# Mutating a minibinder against a LysR family transcriptional regulator

The target is a LysR family transcriptional regulator from Gammaproteobacteria.

Target sequence: MENQNSPLVNNDPFLRDLLLFSVIAKRGSFSAAGTELGISPAHVSKRVLALEETLSCKLFNRTTRRVSITKDGETMLVWAQTIMDNVNGYAGDITG

Starting binder, 87 residues: SRERRERLRRRYEELERALEEEIRRAEEAERAGGPGGERARRKRRRLQRLLVGVRKSLERIEHGFPDAALEVILERLRKAMVEIAAQ

The two are predicted to dock like this:
Amino acid sequence: MENQNSPLVNNDPFLRDLLLFSVIAKRGSFSAAGTELGISPAHVSKRVLALEETLSCKLFNRTTRRVSITKDGETMLVWAQTIMDNVNGYAGDITG
Amino acid sequence: SRERRERLRRRYEELERALEEEIRRAEEAERAGGPGGERARRKRRRLQRLLVGVRKSLERIEHGFPDAALEVILERLRKAMVEIAAQ
Repeated sequence: MENQNSPLVNNDPFLRDLLLFSVIAKRGSFSAAGTELGISPAHVSKRVLALEETLSCKLFNRTTRRVSITKDGETMLVWAQTIMDNVNGYAGDITG
Repeated sequence: SRERRERLRRRYEELERALEEEIRRAEEAERAGGPGGERARRKRRRLQRLLVGVRKSLERIEHGFPDAALEVILERLRKAMVEIAAQ
């Protein structure tokens, strides 16, 4: 619980799920993102679905075997990166 | 609805103007120099990144991006601005 890298991310389910989304997009793999963040594959899928429900849009195409981001997903990735950059800077990541 | 989307656009425009004001304040403090100037420079850069996000939202409003997503994004960007400005 303590010694967390970003208390804002850990204490905010939306920011937590937004981080997961951005890692999936970066890695191109739900499995690799889960491994990086210490999240089971079942939980990765559930969190992405919850995020999509909150945003009322699909972030990834469901019909492809590879991770394929939707147009709405591309838009959300810009904002995810913007928000995460500022949260990290807020929590002391401005150095880096 | 169109009314809801128009209200969202106005709220994003208000946030855009608020960010521009905070950026001007940070630029002024940055010119003052010293340790406060370096903090102000970092603040200005963070605010400028938020401004890019706001302008992207304004662009996407015309392309049918969902209202629910626009509302969530607006709240988070506004909160981030307030937190950065308070530093």

Every structure and outcome below is computed, so take each as a plausible prediction that no experiment has checked.

## Binder helices 2 and 3 and the loop between them

Upon R42→W + P66→Q + A69→V, the complex is predicted to form less readily than with the starting binder, our first incumbent. The mutations sit in helix 2, the loop and helix 3, respectively. Neither sequence docks convincingly, so there are no reliable contacts to explain the drop.

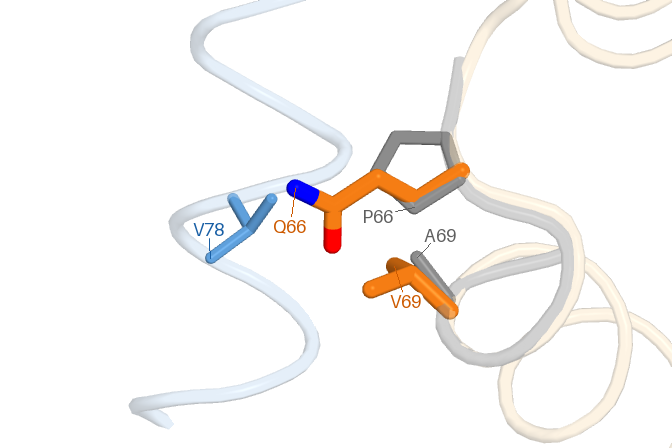
Binder P66→Q and A69→V with target V78, the old binder laid onto the new pose; in close-ups, old side chains are gray, new ones orange and target residues blue. The close-ups each come from a single predicted structure, whose polar contacts are dashed; a bond that most other predictions lack is treated as absent in the text.

The sequence containing A69→W + V72→L + R76→V is expected to bind more loosely than the incumbent. Helix 3 becomes greasier and loses a positive charge, but the added hydrophobic surface does not settle the binder on a site.

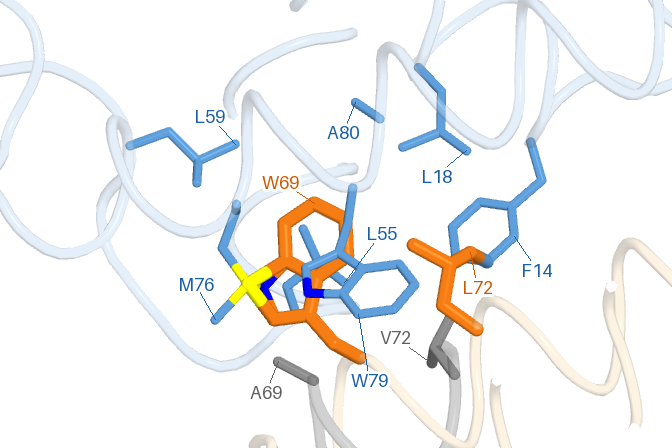
Binder A69→W and V72→L with target F14, L18, L55, M76 and W79.

The predicted affinity conferred by R46→Q + R76→E about equals the incumbent's. One arginine turns neutral and the other acidic. With the docking still uncertain, this says little about what either position needs, and the incumbent stays.

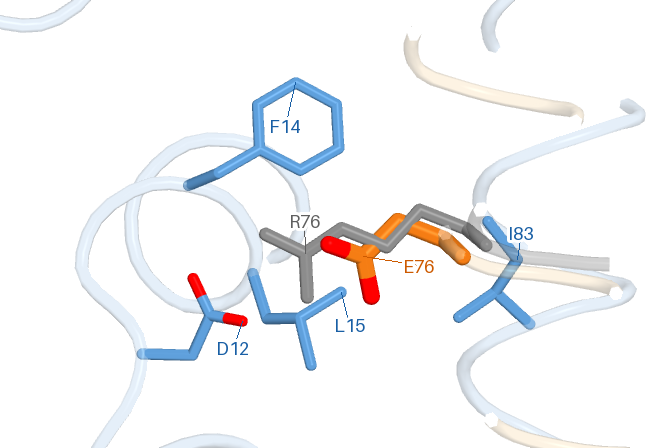
Binder R76→E with target D12, F14, L15 and I83.

For K56→Y + L70→V + I73→H, modelled affinity is diminished. Helix 2 gains an aromatic ring, while helix 3 gets a smaller side chain at 70 and a more polar one at 73. That might weaken a hydrophobic face, but no dependable placement supports the idea.

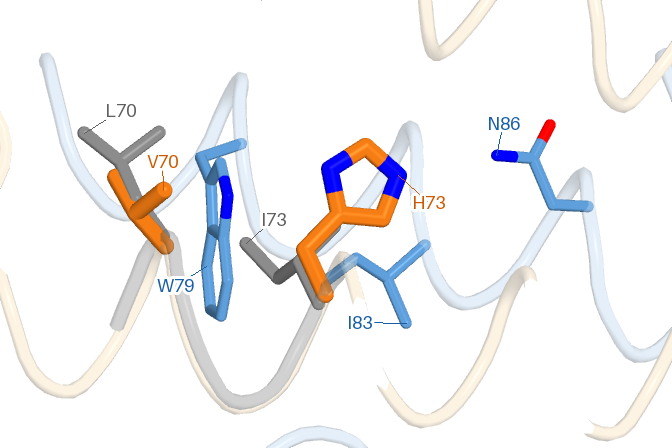
Binder I73→H and L70→V with target W79, I83 and N86, the old binder laid onto the new pose.

Against this target, R46→M + F65→Y + R76→L is predicted to be unfavorable. Both arginines become hydrophobic and the loop phenylalanine gains a hydroxyl. The binding mode remains unresolved, and so does the cause.

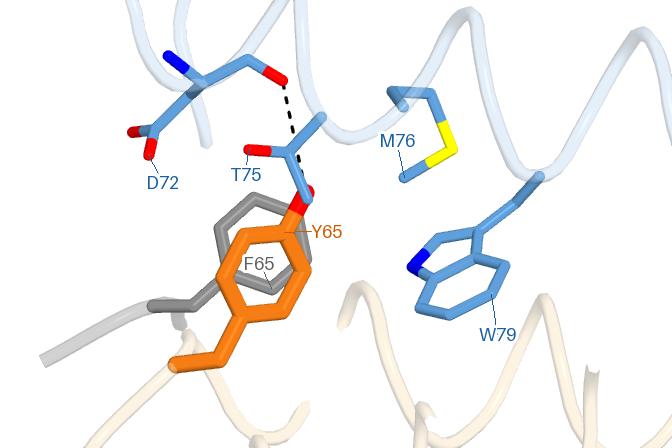
Binder F65→Y with target D72, T75, M76 and W79.

Upon R49→Q + I73→V, the complex is expected to form about as readily as before. Removing a charge from helix 2 and a methyl group from helix 3 leaves the binder without a clear site, so neither mutation is kept.

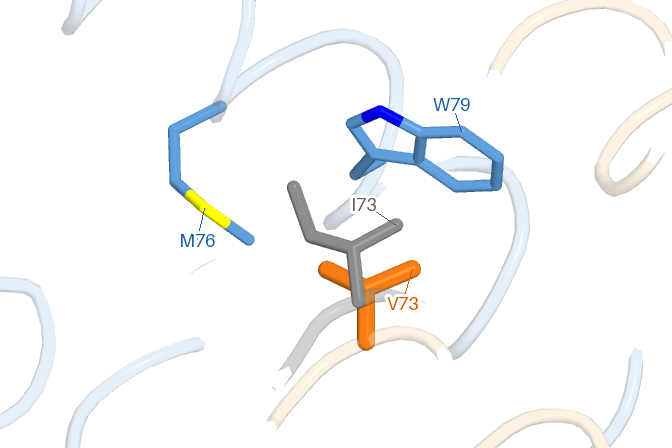
Binder I73→V with target M76 and W79.

The sequence containing R42→A + F65→Y + I84→N binds more loosely in the prediction. It shortens a helix 2 side chain and adds polarity in the loop and at the end of helix 3. F65→Y has now appeared in two weaker mutants, but never alone or in a trustworthy complex, so it cannot be singled out.

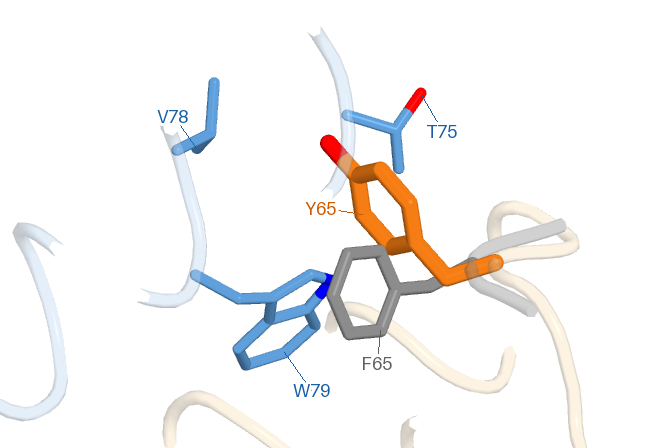
Binder F65→Y with target T75, V78 and W79, the old binder laid onto the new pose.

The computed affinity conferred by R60→N + I73→V roughly matches the incumbent's. Again a helix 2 arginine becomes an amide alongside the smaller residue at 73, and again the docking is ambiguous.

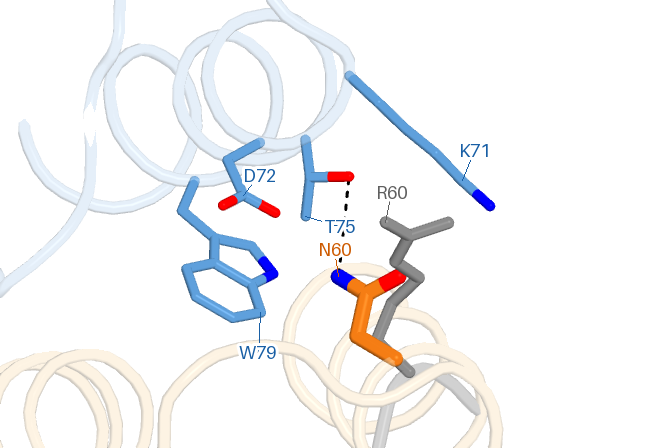
Binder R60→N with target K71, D72, T75 and W79.

For R46→L + S57→M + I73→E, predicted affinity falls. Helix 2 gains hydrophobic side chains and helix 3 trades one for an acid. Burying that acid could be costly, but the model gives no firm picture of where it goes. The starting binder remains the incumbent.

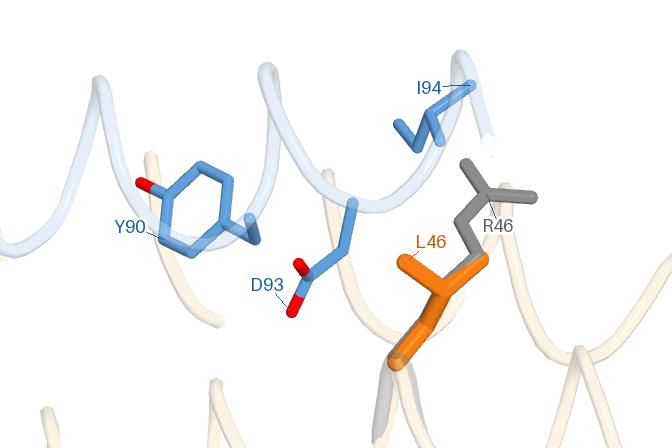
Binder R46→L with target Y90, D93 and I94, the old binder laid onto the new pose.

## Around target L8, W79 and F14

Against the target, S57→G + E83→F is predicted to be strongly favorable, and this mutant becomes the incumbent. For the first time, the binder has a well-defined place on the target. Binder F83, in helix 3, rests against target L8, while binder G57, in helix 2, only grazes target W79.

A phenyl ring plausibly suits a leucine neighbor better than a carboxylate does, and losing the serine side chain may let helix 2 approach the tryptophan. Both are inferences: the mutations arrive together, and there are no reliable earlier contacts for comparison.

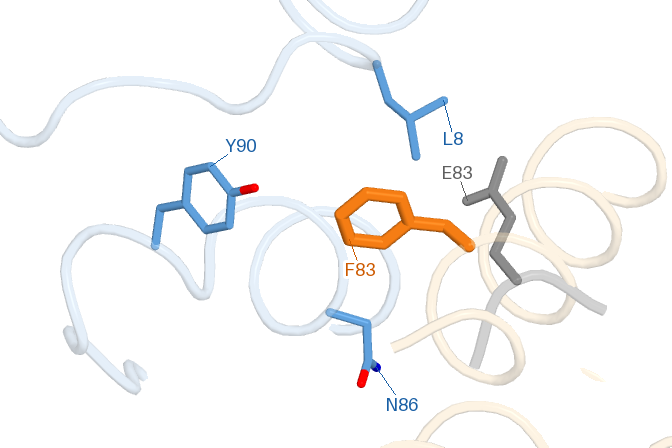
Binder E83→F with target L8, N86 and Y90.

Upon K56→L + V72→M, the complex is predicted to form more readily, and both mutations are carried forward. In helix 2, binder K56 lay against target W79. Leucine keeps that contact and also reaches target T75 and V78. In helix 3, binder M72 sits against target F14, as the valine did.

The visible gain is at 56, where an uncharged, branched side chain seems a good match for the methyl groups and indole ring nearby. The flexible methionine may contribute too, and this pair cannot separate the effects.

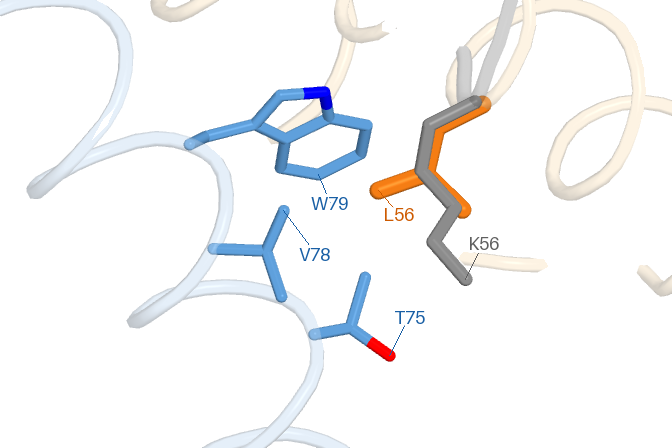
Binder K56→L with target T75, V78 and W79.

The sequence containing R49→S + A68→P + R76→A is expected to bind more tightly and takes over as incumbent. Binder R49 gives up a salt bridge to target D85, and the serine hydrogen-bonds to target N86 instead. Binder A68 only brushed target T54, L55 and S56, whereas proline nestles against L55 and S56. Proline is often tolerated at the start of a helix, which is where this one sits.

Binder R76 had a salt bridge to target D12 and lay against target F14 and L15. Alanine retains only F14, but binder K79 takes over the bridge to D12. Elsewhere, binder M72 gains target L55, binder L50 leaves target N86, and binder L56 leaves target T75. The interface appears to resettle, so the gain belongs to the set, and a lost salt bridge need not mean a weaker design.

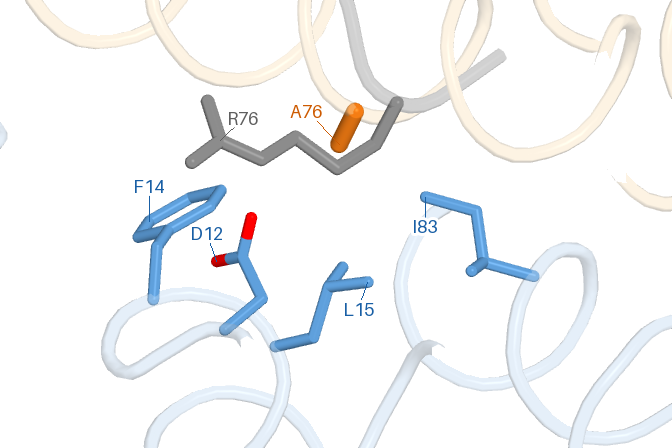
Binder R76→A with target D12, F14, L15 and I83.

## The target's Y90 and D12 edges

The predicted affinity conferred by R46→E + A76→I + F83→Q trails the incumbent's. Binder R46, in helix 2, lay along target N86 and Y90 and hydrogen-bonded to Y90. Glutamate loses the tyrosine and hardly reaches N86. Binder F83 covered target L8 and V87, while glutamine just skims L8. Binder M72 also loses target T54.

Binder I76 does add target L15 and I83 to the F14 contact that alanine made, yet the mutant as a whole is weaker. The thinner contacts at 46 and 83 are reasonable suspects, though neither is tested alone.

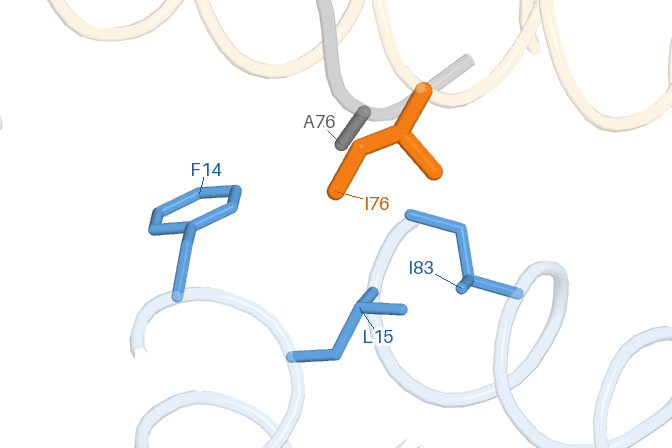
Binder A76→I with target F14, L15 and I83.

For R46→A + F65→Q + K79→I, modelled affinity is sharply diminished, and the binder no longer docks with any certainty. Alanine cannot supply the reach or hydrogen bond that binder R46 offered target Y90. Glutamine replaces the loop ring that lay across target D72, T75, M76 and W79. Isoleucine cannot form binder K79's salt bridge with target D12. Losing these separate anchors together probably explains the collapse, without revealing which matters most.

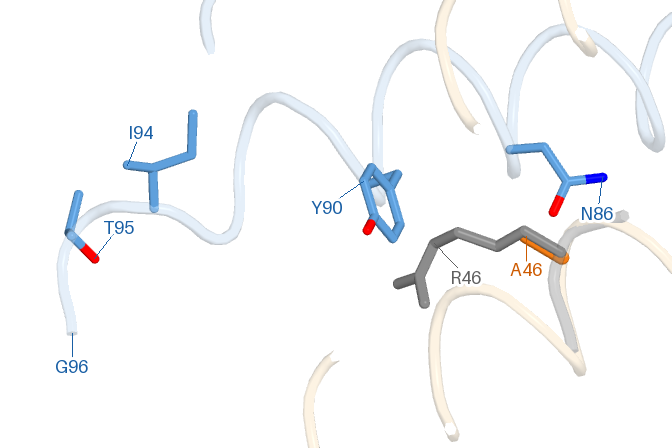
Binder R46→A with target N86, Y90, I94 and T95.

## Helix 2 against target T75 and W79

Against the target, G53→A + R60→K has essentially no predicted effect. Binder position 53 keeps its backbone hydrogen bond to target W79, and the new methyl meets target T82. Binder K60 lies against target T75 and W79 as arginine did, but without the hydrogen bond to T75. Binder L50 regains target N86. These changes may offset each other or simply be minor, and the incumbent stays.

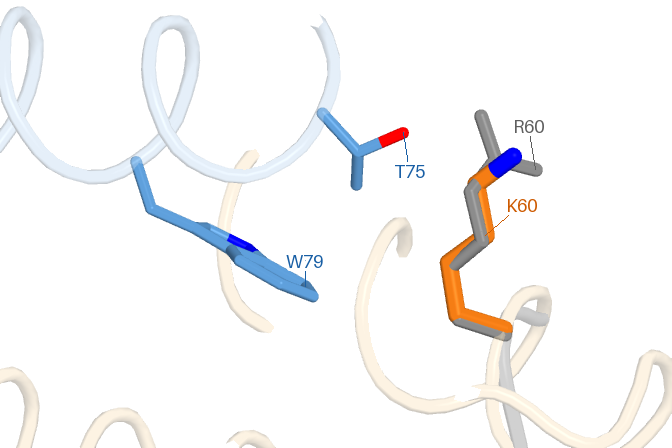
Binder R60→K with target T75 and W79.

Upon R60→E + I84→V, the complex is expected to form as readily as the incumbent's. Binder E60 also loses the hydrogen bond to target T75 while staying against T75 and W79. Binder V84 meets target N86 just as isoleucine did, and binder L50 again joins it. Since even charge reversal is tolerated, position 60 probably contributes mainly through the carbon stretch of its side chain.

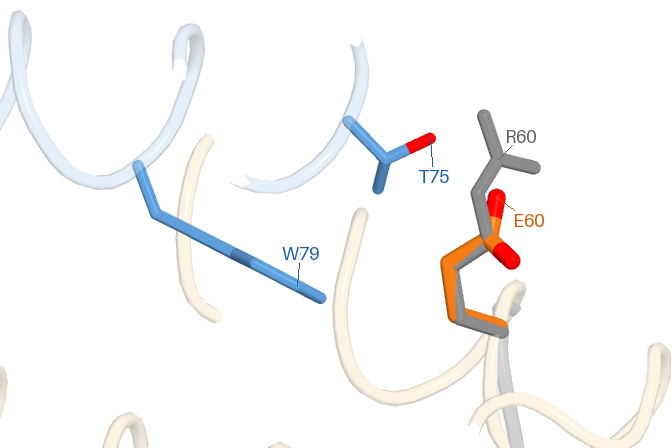
Binder R60→E with target T75 and W79.

The sequence containing L56→Y + R60→M + I84→V binds with about unchanged tightness in the model. Binder Y56 keeps leucine's contacts with target V78 and W79 and extends to T75. Binder M60 preserves the packing on target T75 and W79 without the hydrogen bond, and binder V84 and L50 both meet target N86. The patch seems to accept either an aliphatic or an aromatic residue at 56, with no evident reward for the extra size. Nothing is carried forward.

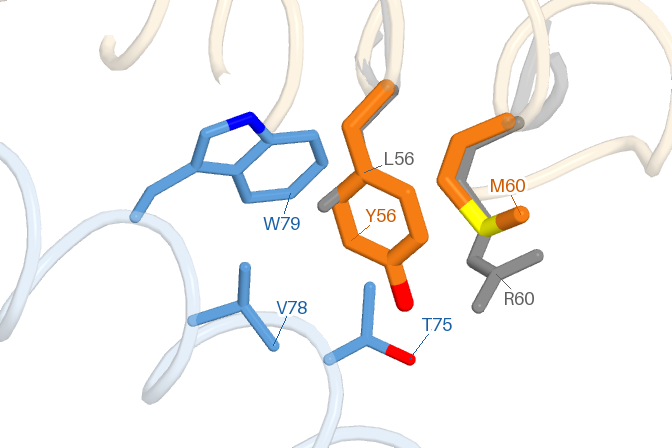
Binder L56→Y and R60→M with target T75, V78 and W79.

## Helix 3 and target L8 and V87

The computed affinity conferred by L70→Q + F83→Y is level with the incumbent's. Binder L70 leaned on target W79, which glutamine scarcely contacts, and binder P68 loses target L55. Binder Y83 keeps target L8 and V87 and adds S6. Either that addition balances the losses or none of these contacts counts for much. The incumbent is unchanged.

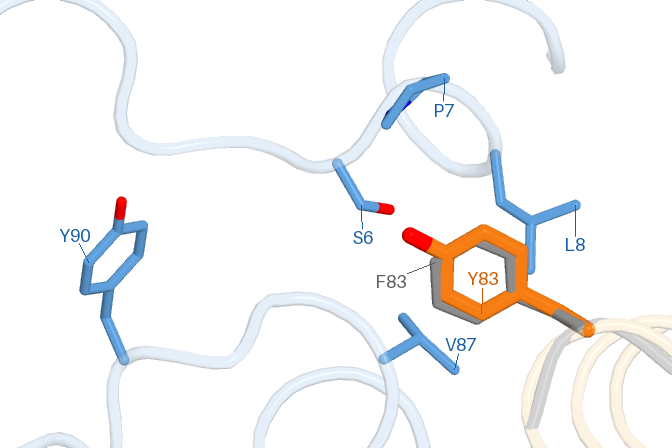
Binder F83→Y with target S6, L8, V87 and Y90.

For A80→V + F83→N, predicted affinity is retained but not improved. Binder N83 keeps target L8 and lets go of V87. Binder A80 was only on the fringe of both, while valine sits properly against target V87. Binder L50 also returns to target N86. Valine may be covering for the missing ring, so position 83 need not be aromatic, at least in this combination.

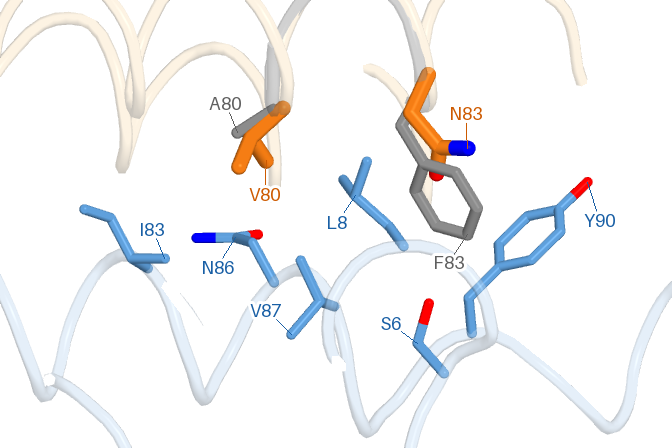
Binder F83→N and A80→V with target S6, L8, N86, V87 and Y90.

## What the target wants from a binder

The best design carries R49→S + K56→L + S57→G + A68→P + V72→M + R76→A + E83→F. It is predicted to bind far better than the start, with a confidently modelled interface.

Final sequence: SRERRERLRRRYEELERALEEEIRRAEEAERAGGPGGERARRKRRRLQSLLVGVRLGLERIEHGFPDPALEMILEALRKAMVFIAAQ

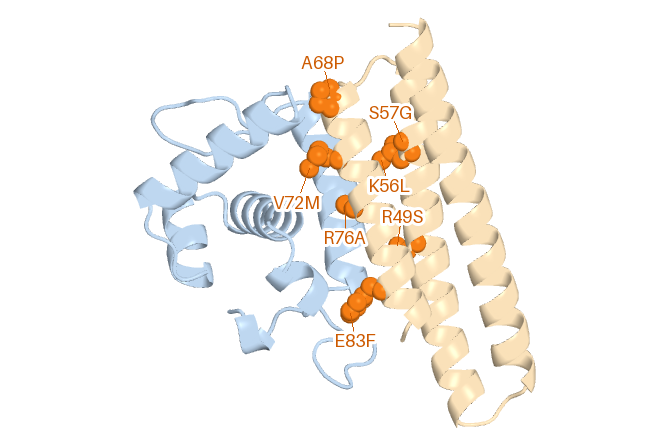
The whole final complex, with the target in pale blue, the binder in pale orange and side chains that differ from the start as orange spheres.

The predictions favor a largely hydrophobic face built around target W79. Binder L56, R60, F65, L70 and I73 surround it, and the backbone at 53 hydrogen-bonds to it. Leucine or tyrosine works at 56, and glycine or alanine at 53. Position 60 accepts a long side chain of either charge or none. Glycine at 57 came with the largest gain, although it was never tested alone.

Along helix 3, the predictions favor nonpolar residues facing target F14 and L55, supplied by binder P68, A69, M72, I73 and A76. Further along, binder L77 meets target I83, and isoleucine or valine at 84 meets target N86. Target L8 and V87 are served by phenylalanine or tyrosine at 83, or by asparagine there with valine at 80.

The polar contacts of the favored design are binder R46 with target Y90, S49 with target N86, and K79 with target D12, plus an apparently dispensable bond from R60 to target T75. The predictions argue most strongly against removing binder R46, F65 and K79 together, and both mutants that replace R46 in the docked binder fare worse, though each carries other mutations. They also give little reason to add bulk for its own sake, since larger residues at 53, 56 and 76 make new contacts without a better mutant to show for it.